The target was a FeoA family protein from Paratractidigestivibacter sp., possibly a single domain of it. FeoA proteins are small components of bacterial ferrous iron uptake systems. The site was a largely nonpolar patch of loop and helix with an acidic strand at its edge, and the binder was a 121-residue nanobody. All structures and binding outcomes here were predicted, with no affinity measurements behind them.

Target sequence: MAMEAVMGGVVAKPQAQAPATVSGALPLAMLGEDEVATVCRVKGSSELRKHLSDLGLVEGAQVKVISRVDGDVIVNVKGARLALNRAMSSHVMVSL

Starting nanobody: QVQLQESGGGLVQPGGSLRLSCAASGRDFRITYESWFRQAPGKEREFVAVARVTPPSEFYADSVQGRFTVSRDDAKNTVYLQMNSLKPEDTAVYYCAIFLKYGSSDNYEYWGQGTQVTVSA

Backbone model:
């Protein structure tokens, strides 16, 4: 593989200034199509957290945004496609 | 080569307002997200607000929804956080972070040094 990101590789990698324990976790609701991220934590009521956990959205799980339909986001989690509304996806915090 | 400079923090009374600024300098990089985080003493850093650059969209933490507004000045490469109706619970160091993408798999984060916001009577 060629090193296509030479400038980024030199500057970005050695100068990663993210906080020591947790990088900037963003709500899954904000990710763009085809982005892959890792679940850092799930927020919300215990009922909502249990529901998201039952769907496989737990810490460490990889999630990929496939598309958006009528305010829902379609994601892939462990090979399954899930439709998450904004309330659900906004409570899943992910790191890129 | 990306540098972030935050400004606008300070001491304010409950109910007051502050406007934070985050100026990014550098050239020829594709910013995907511009975000604000905060860290109060003894607590973990937490998400406050994020703006996606393309297509434009914004999202806020529940604790600040309706009180804080993120905005962007593309000409100045600057993002703002307008903080209204401030509460003592908003006391924290506020950090600006930008997210960049090179190629299909590389994600990069750059962080500012932080600016102190103190809300006390």
């Amino acid at each position: 593989m060629a090193m296509e990101a030479v400038m980024g590789g030199v500057v970005a990698k050695p100068q990663a200034q993210a906080p020591a324990t947790v990088s900037g976790a963003l709500p899954l609701a904000m990710l763009g199509e085809d982005e892959v991220a890792t679940v850092c934590r799930v927020k919300g009521s215990s009922e909502l957290r249990k529901h998201l956990s039952d769907l496989g959205l737990v810490e460490g799980a990889q999630v990929k945004v496939i598309s958006r339909v009528d305010g829902d986001v379609i994601v892939n989690v462990k090979g399954a496609r899930l439709a998450l509304n904004r309330a659900m996806s906004s409570h899943v915090m992910v790191s890129l | 080569q990306v540098q972030l400079q935050e400004s606008g923090g300070g001491l304010v009374q409950p109910g007051g307002s502050l406007r934070l600024s985050c100026a990014a300098s550098g050239r020829d990089f594709r910013i995907t997200y511009e975000s604000w985080f905060r860290q109060a003493p003894g607590k973990e850093r937490e998400f406050v607000a994020v703006a996606r650059v393309t297509p434009p969209s914004e999202f806020y933490a529940d604790s600040v929804q309706g009180r804080f507004t993120v905005s962007r000045d593309d000409a100045k490469n600057t993002v703002y956080l307008q903080m209204n109706s401030l509460k003592p619970e908003d006391t924290a160091v506020y950090y600006c972070a930008i997210f960049l993408k090179y190629g299909s798999s590389d994600n990069y984060e750059y962080w500012g040094q932080g600016t102190q916001v103190t809300v006390s009577a």

Numbering runs sequentially along each chain and follows no antibody scheme. In the starting model, the binder's Y33 (CDR1) lay against target L26, M30, L31, E35 and L96, with hydrogen bonds to E35 and the backbone of M30 and G32. The binder's V50 and F59 (CDR2) covered target P27 and M30, while its F99 (CDR3) met G24 and L26. A script chose the changes, making each variant from the reference, the best design up to that point.

Variant 1 changed T to S at position 54 (CDR2) and N to F at position 107 (CDR3), and predicted binding was improved. Binder N107 had only grazed target L96, whereas F107 rested on both L96 and E35. The pose shifted, bringing binder F99 onto L96 and binder R52 away from the like-charged target R68, into a salt bridge with E35. Position 54 had no lasting contact either way, so the new ring was the likelier cause. This became the reference.

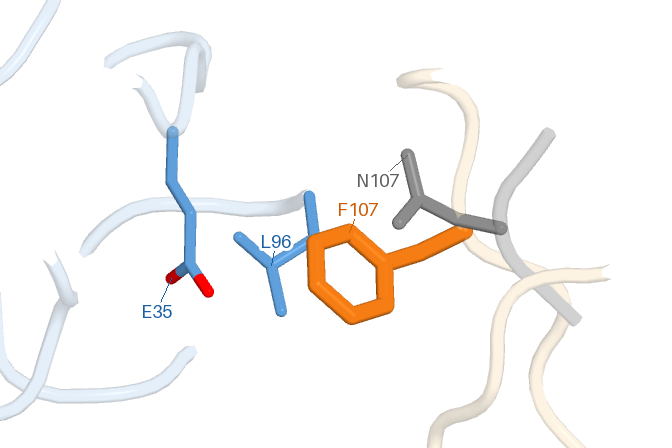
N to F at position 107 beside target E35 and L96, with the old side chain gray, the new one orange and target residues blue. These views use one predicted model apiece and draw its polar contacts as dashes; the description keeps to bonds found in a majority of the models.

Variant 2 combined Y to M at position 33, V to F at position 50, Y to F at position 102 and F to Y at position 107. Computed binding went down sharply, and no reliable pose emerged. Methionine could not reproduce the hydroxyl bonding of Y33, and a ring at position 50 may have crowded target L26 and M30.

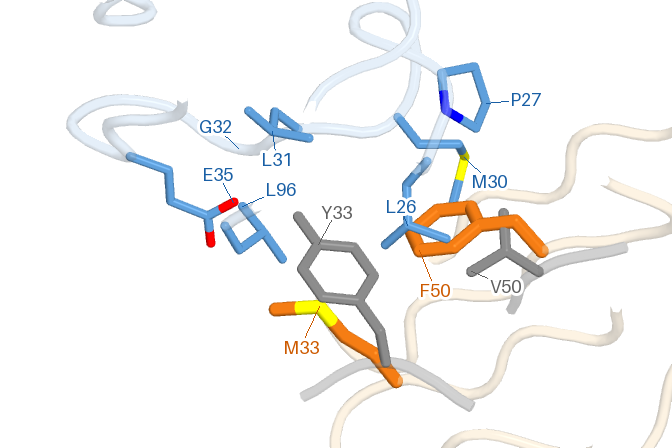
Y to M at position 33 and V to F at position 50, overlaid on the reference pose near target L26, M30 and E35.

With Y to R at position 33 and V to I at position 50, variant 3 had much weaker predicted binding. Its placement on the target was uncertain. Arginine might in principle pair with target E35, but it probably suited the nonpolar L26, M30 and L96 poorly. The effect of the extra methyl group at position 50 could not be separated out.

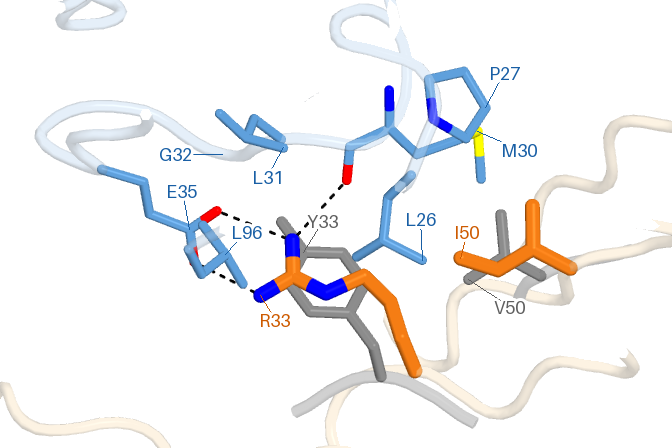
Y to R at position 33 and V to I at position 50 near target L26, M30, E35 and L96.

Variant 4 carried E to Y at position 58 (CDR2) and F to M at position 99, and the modelled interface deteriorated. Binder M99 still met target G24 and L26 but no longer L96, while Y58 only brushed M30 and R86. In the shifted pose, binder R52 lost its salt bridge and returned to the vicinity of target R68. A flexible chain seemed to fill position 99 less well than a ring.

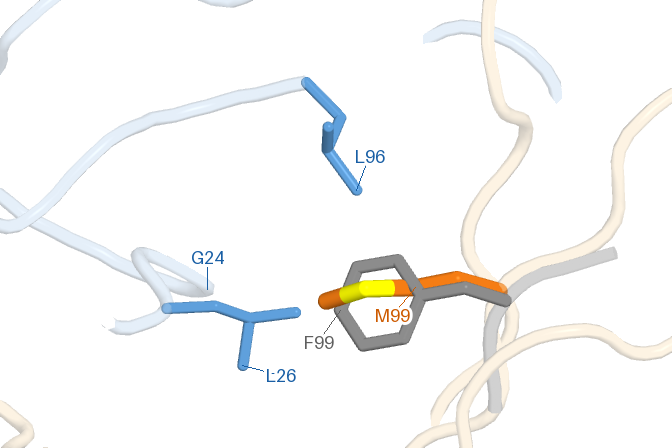
F to M at position 99 by target G24, L26 and L96, with the old binder overlaid on the new pose.

Variant 5 brought together T to I at position 32, S to G at position 35, Y to F at position 108 and E to R at position 109. Predicted binding was reduced. Binder E109 (CDR3) had hydrogen-bonded to the backbone of target G24, and arginine, unable to accept such a bond with its side chain, only skimmed G24 and S95. That loss was a plausible cause, since the other changed positions had little contact before or after.

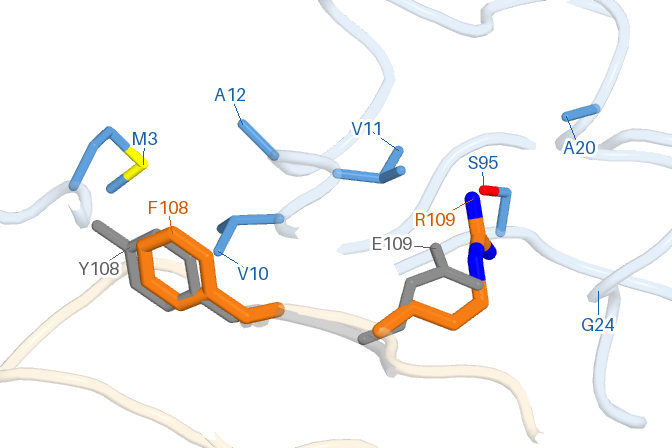
Y to F at position 108 and E to R at position 109 near target A12, G24 and S95, with the old binder overlaid on the new pose.

In variant 6, D to S at position 28, Y to L at position 33, F to L at position 99 and Y to F at position 102 made the modelled interaction far weaker. No trustworthy pose was found. Binder positions 28 and 102 had held no steady contact, so suspicion fell on losing the rings over target L26 and L96, along with the hydrogen bonds of Y33.

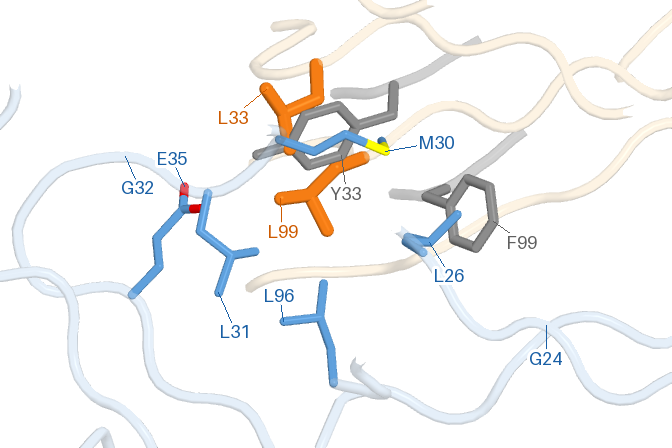
Y to L at position 33 and F to L at position 99 near target G24, L26, E35 and L96.

Variant 7 made T to Y at position 32 and S to V at position 35, both in CDR1, and computed binding fell steeply. Binder Y32 found no partner. V35 gained contact with target L26, but the pose moved: binder F37 and F47 came off L26, F59 left target R86, and R52 approached target R68. The new contact apparently cost more than it supplied.

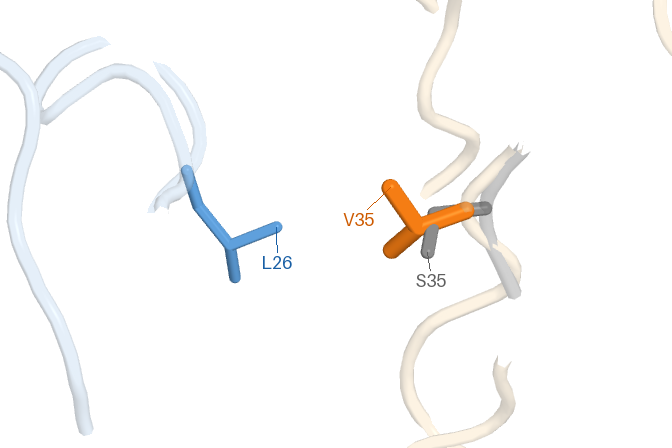
S to V at position 35 beside target L26, with the old binder overlaid on the new pose.

Variant 8 introduced V to L at position 50, Y to V at position 102, D to I at position 106 and F to M at position 107. Predicted binding was greatly reduced, and the complex could not be modelled with confidence. Leucine may have been too bulky against target L26 and M30, while methionine removed the ring lying on E35 and L96.

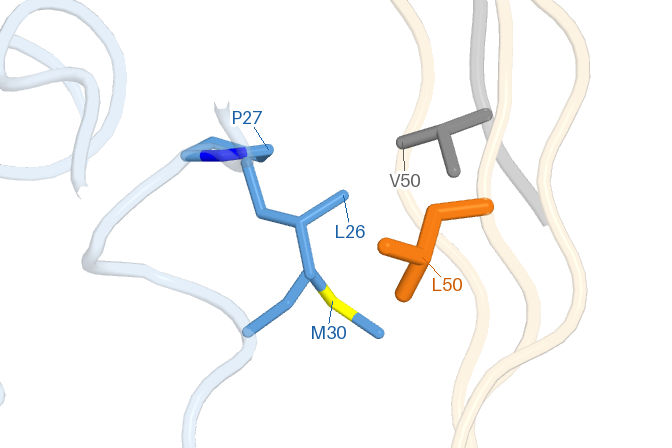
V to L at position 50 near target L26, P27 and M30.

For variant 9, the changes were F to W at position 59, F to L at position 107, Y to D at position 108 and E to G at position 109. The modelled interface deteriorated badly. Binder W59 kept the old contacts and added target A29, but L107 left E35 and L96, and G109 made no bond to G24. Binder R52 also lost its salt bridge. These losses offered a readier explanation than the tryptophan did.

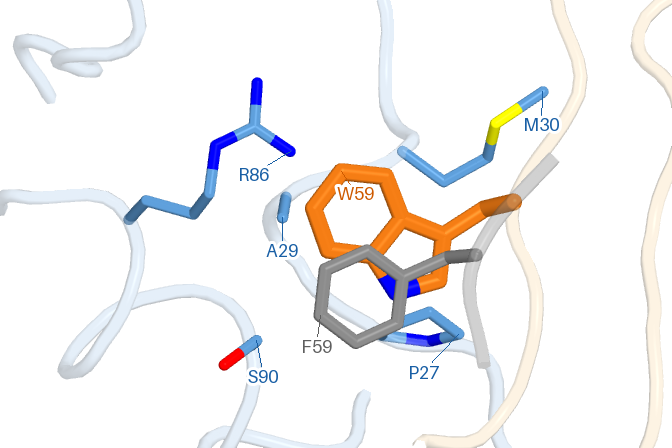
F to W at position 59 against target P27, A29, M30, R86 and S90.

Variant 10 paired F to L at position 99 with Y to D at position 110, and computed binding went down. Binder L99 retained target L96 but gave up G24 and L26. D110 formed a salt bridge with target K13 where tyrosine had made no stable contact, yet this seemingly did not make up for the missing ring.

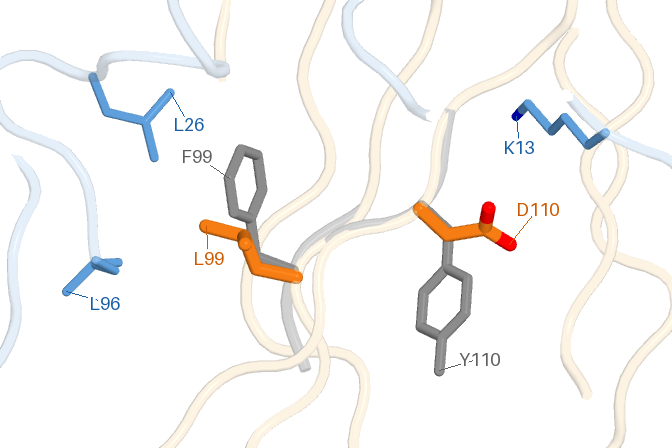
F to L at position 99 and Y to D at position 110 near target K13, L26 and L96, with the old binder overlaid on the new pose.

Variant 11 changed R to Y at position 52 and F to L at position 59, and predicted binding was far weaker. The model settled on no dependable pose. Tyrosine removed the charge that had paired with target E35, and leucine offered less surface to P27, M30, R86 and S90. Either could have been responsible.

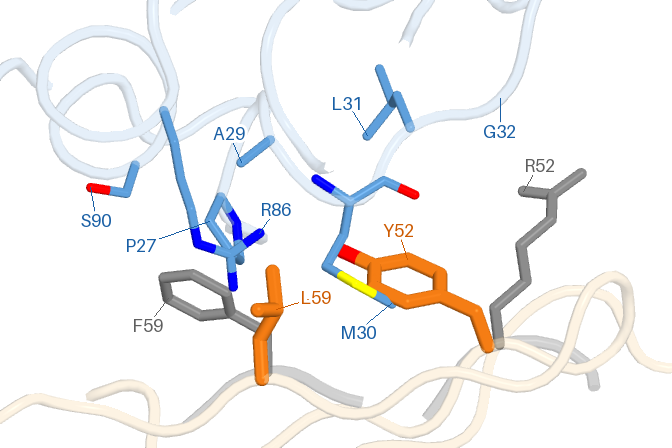
R to Y at position 52 and F to L at position 59, overlaid on the reference pose near target P27, M30, R86 and S90.

After S to F at position 104 and F to V at position 107, the modelled interaction got much weaker in variant 12. Binder F104, like the serine, held no lasting contact, and the short V107 reached target L96 but not E35. The pose shifted, and binder R52 traded its salt bridge for a backbone bond to M30 and proximity to R68. This suggested that a ring at position 107 helped hold the arrangement around E35.

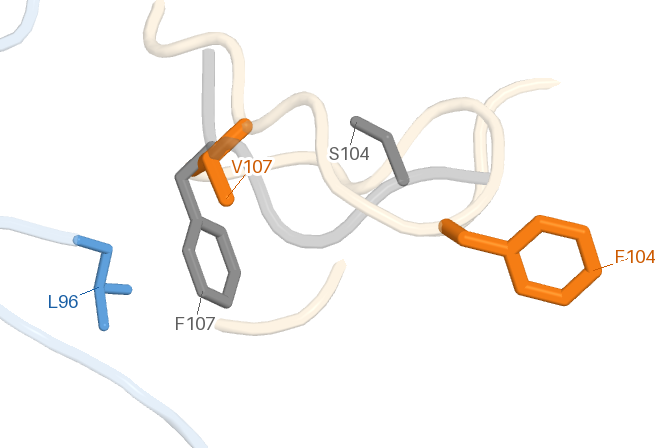
S to F at position 104 and F to V at position 107, with target L96 and the old binder overlaid on the new pose.

Variant 13 had F to Y at position 99 and S to N at position 104, and computed binding went up. Binder Y99 stayed on target G24 and L26 and added a hydrogen bond to the G24 backbone, though it lost L96. N104 settled against target D34 and E35 and made a backbone-to-backbone hydrogen bond with V36. Nearby, binder S105 met V36 and K101 formed a salt bridge with E35. Both changes plausibly helped, and this became the reference.

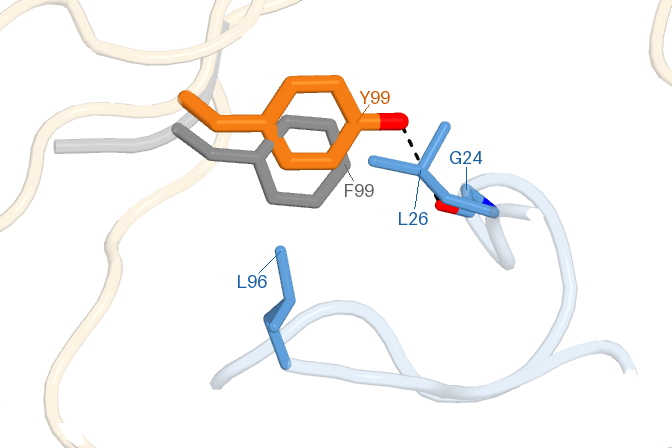
F to Y at position 99 beside target G24, L26 and L96.

Variant 14 altered CDR3 with G to T at position 103, D to H at position 106, F to W at position 107 and Y to D at position 108. The modelled interface improved. Binder W107 covered target E35 and L96 as phenylalanine had, and Y99 regained L96. Position 108 lost faint contacts with target P14, Q15 and Q17, while positions 103 and 106 stayed free. The broader ring may have helped, but the contacts did not single out a cause. This became the reference.

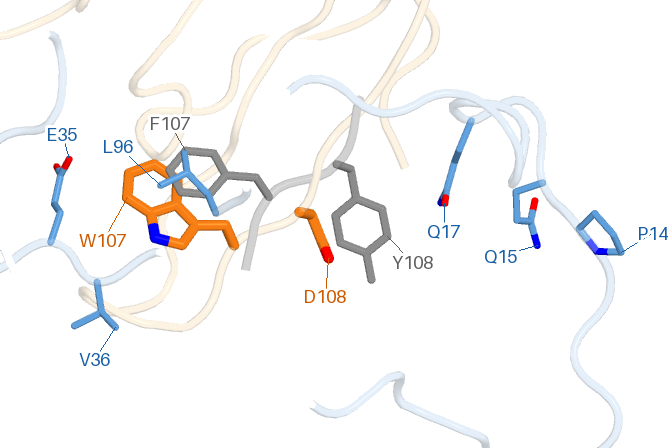
F to W at position 107 and Y to D at position 108 near target Q17, E35 and L96.

Variant 15 changed Y to N at position 33 and F to M at position 59, which greatly reduced predicted binding. No convincing pose remained. Asparagine can hydrogen-bond, but it was probably too small to span target L26, M30, E35 and L96, and methionine took away the flat face over P27 and M30.

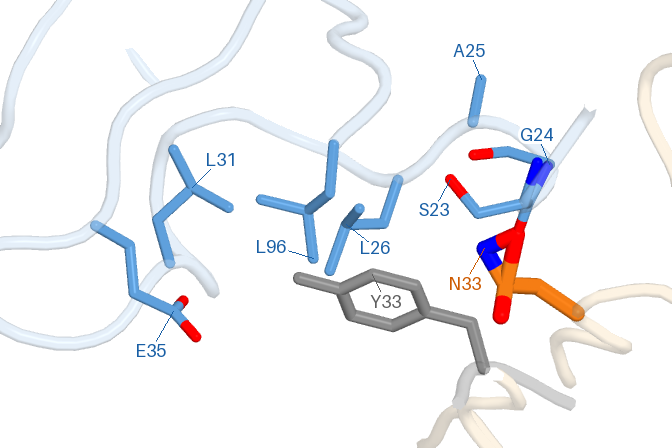
Y to N at position 33 near target L26, L31, E35 and L96.

With Y to K at position 33 and Y to Q at position 99, computed binding dropped a long way in variant 16. The nanobody adopted a different pose. Its K33 formed a salt bridge with target E35 but kept none of the tyrosine's packing, and Q99 merely grazed G32 and E35. A charge pair appeared to be a poor substitute for rings covering L26 and L96.

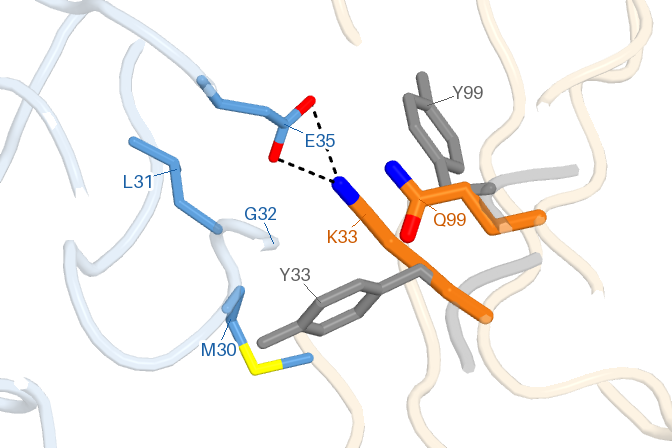
Y to K at position 33 and Y to Q at position 99 near target M30, G32 and E35, with the old binder overlaid on the new pose.

Variant 17 combined F to R at position 59, N to R at position 104, S to F at position 105 and Y to L at position 110. The modelled interaction got far weaker, leaving the pose unresolved. Binder R59 would have put a positive charge near target R86, and the bulkier residues at positions 104 and 105 may have disturbed the fit along D34 to V36.

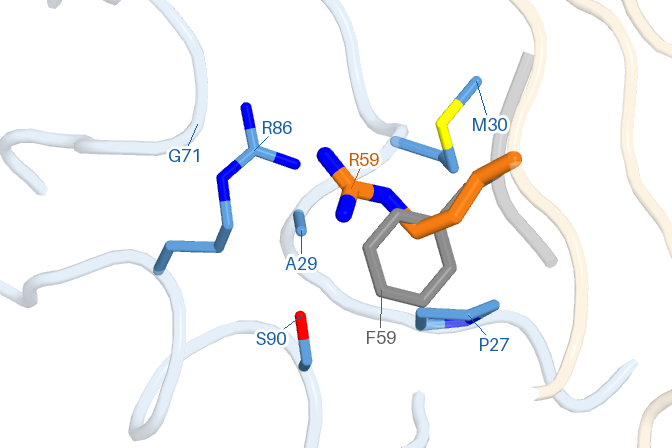
F to R at position 59 near target P27, M30, R86 and S90.

Variant 14 was the best design overall, with a confidently modelled interface and far stronger predicted binding than the start. It carried forward S54, Y99, T103, N104, H106, W107 and D108.

Final nanobody: QVQLQESGGGLVQPGGSLRLSCAASGRDFRITYESWFRQAPGKEREFVAVARVSPPSEFYADSVQGRFTVSRDDAKNTVYLQMNSLKPEDTAVYYCAIYLKYTNSHWDEYWGQGTQVTVSA

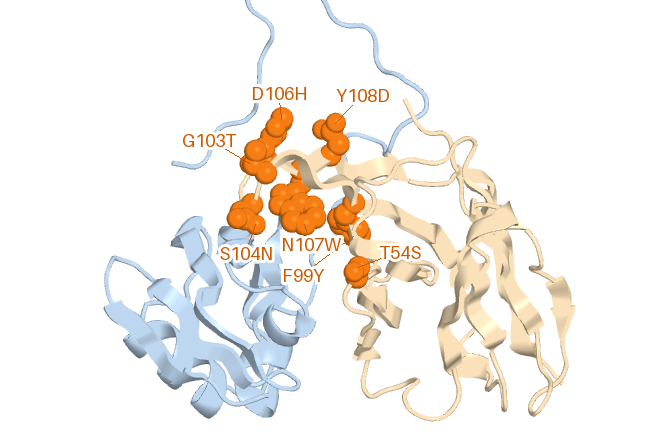
The final complex, with the target pale blue, the binder pale orange and side chains that differ from the start as orange spheres.

For this target, the predictions favored aromatic cover over L26, P27, M30 and L96, with polar bonds around the rim. On the binder, that meant tyrosine at position 33 for packing and hydrogen bonds, tyrosine at 99 to reach the target's G24 backbone, and tryptophan or phenylalanine at 107 over target E35 and L96. Binder F59 and a compact V50 covered target P27 and M30, with framework F37, F47 and W111 extending the interface. Around the rim, the best model had binder R52 and K101 pairing with target E35, N104 bonding backbone to backbone with V36, E109 bonding to G24, and framework E44 pairing with R41.

The predictions disfavored replacing the rings at binder positions 33, 59, 99 and 107 with aliphatic or polar chains, enlarging position 50, removing E109, or bringing positive charge near target R68 and R86. A new contact or salt bridge generally did not compensate for lost packing. Because every variant combined changes, these preferences remained inferences about individual positions.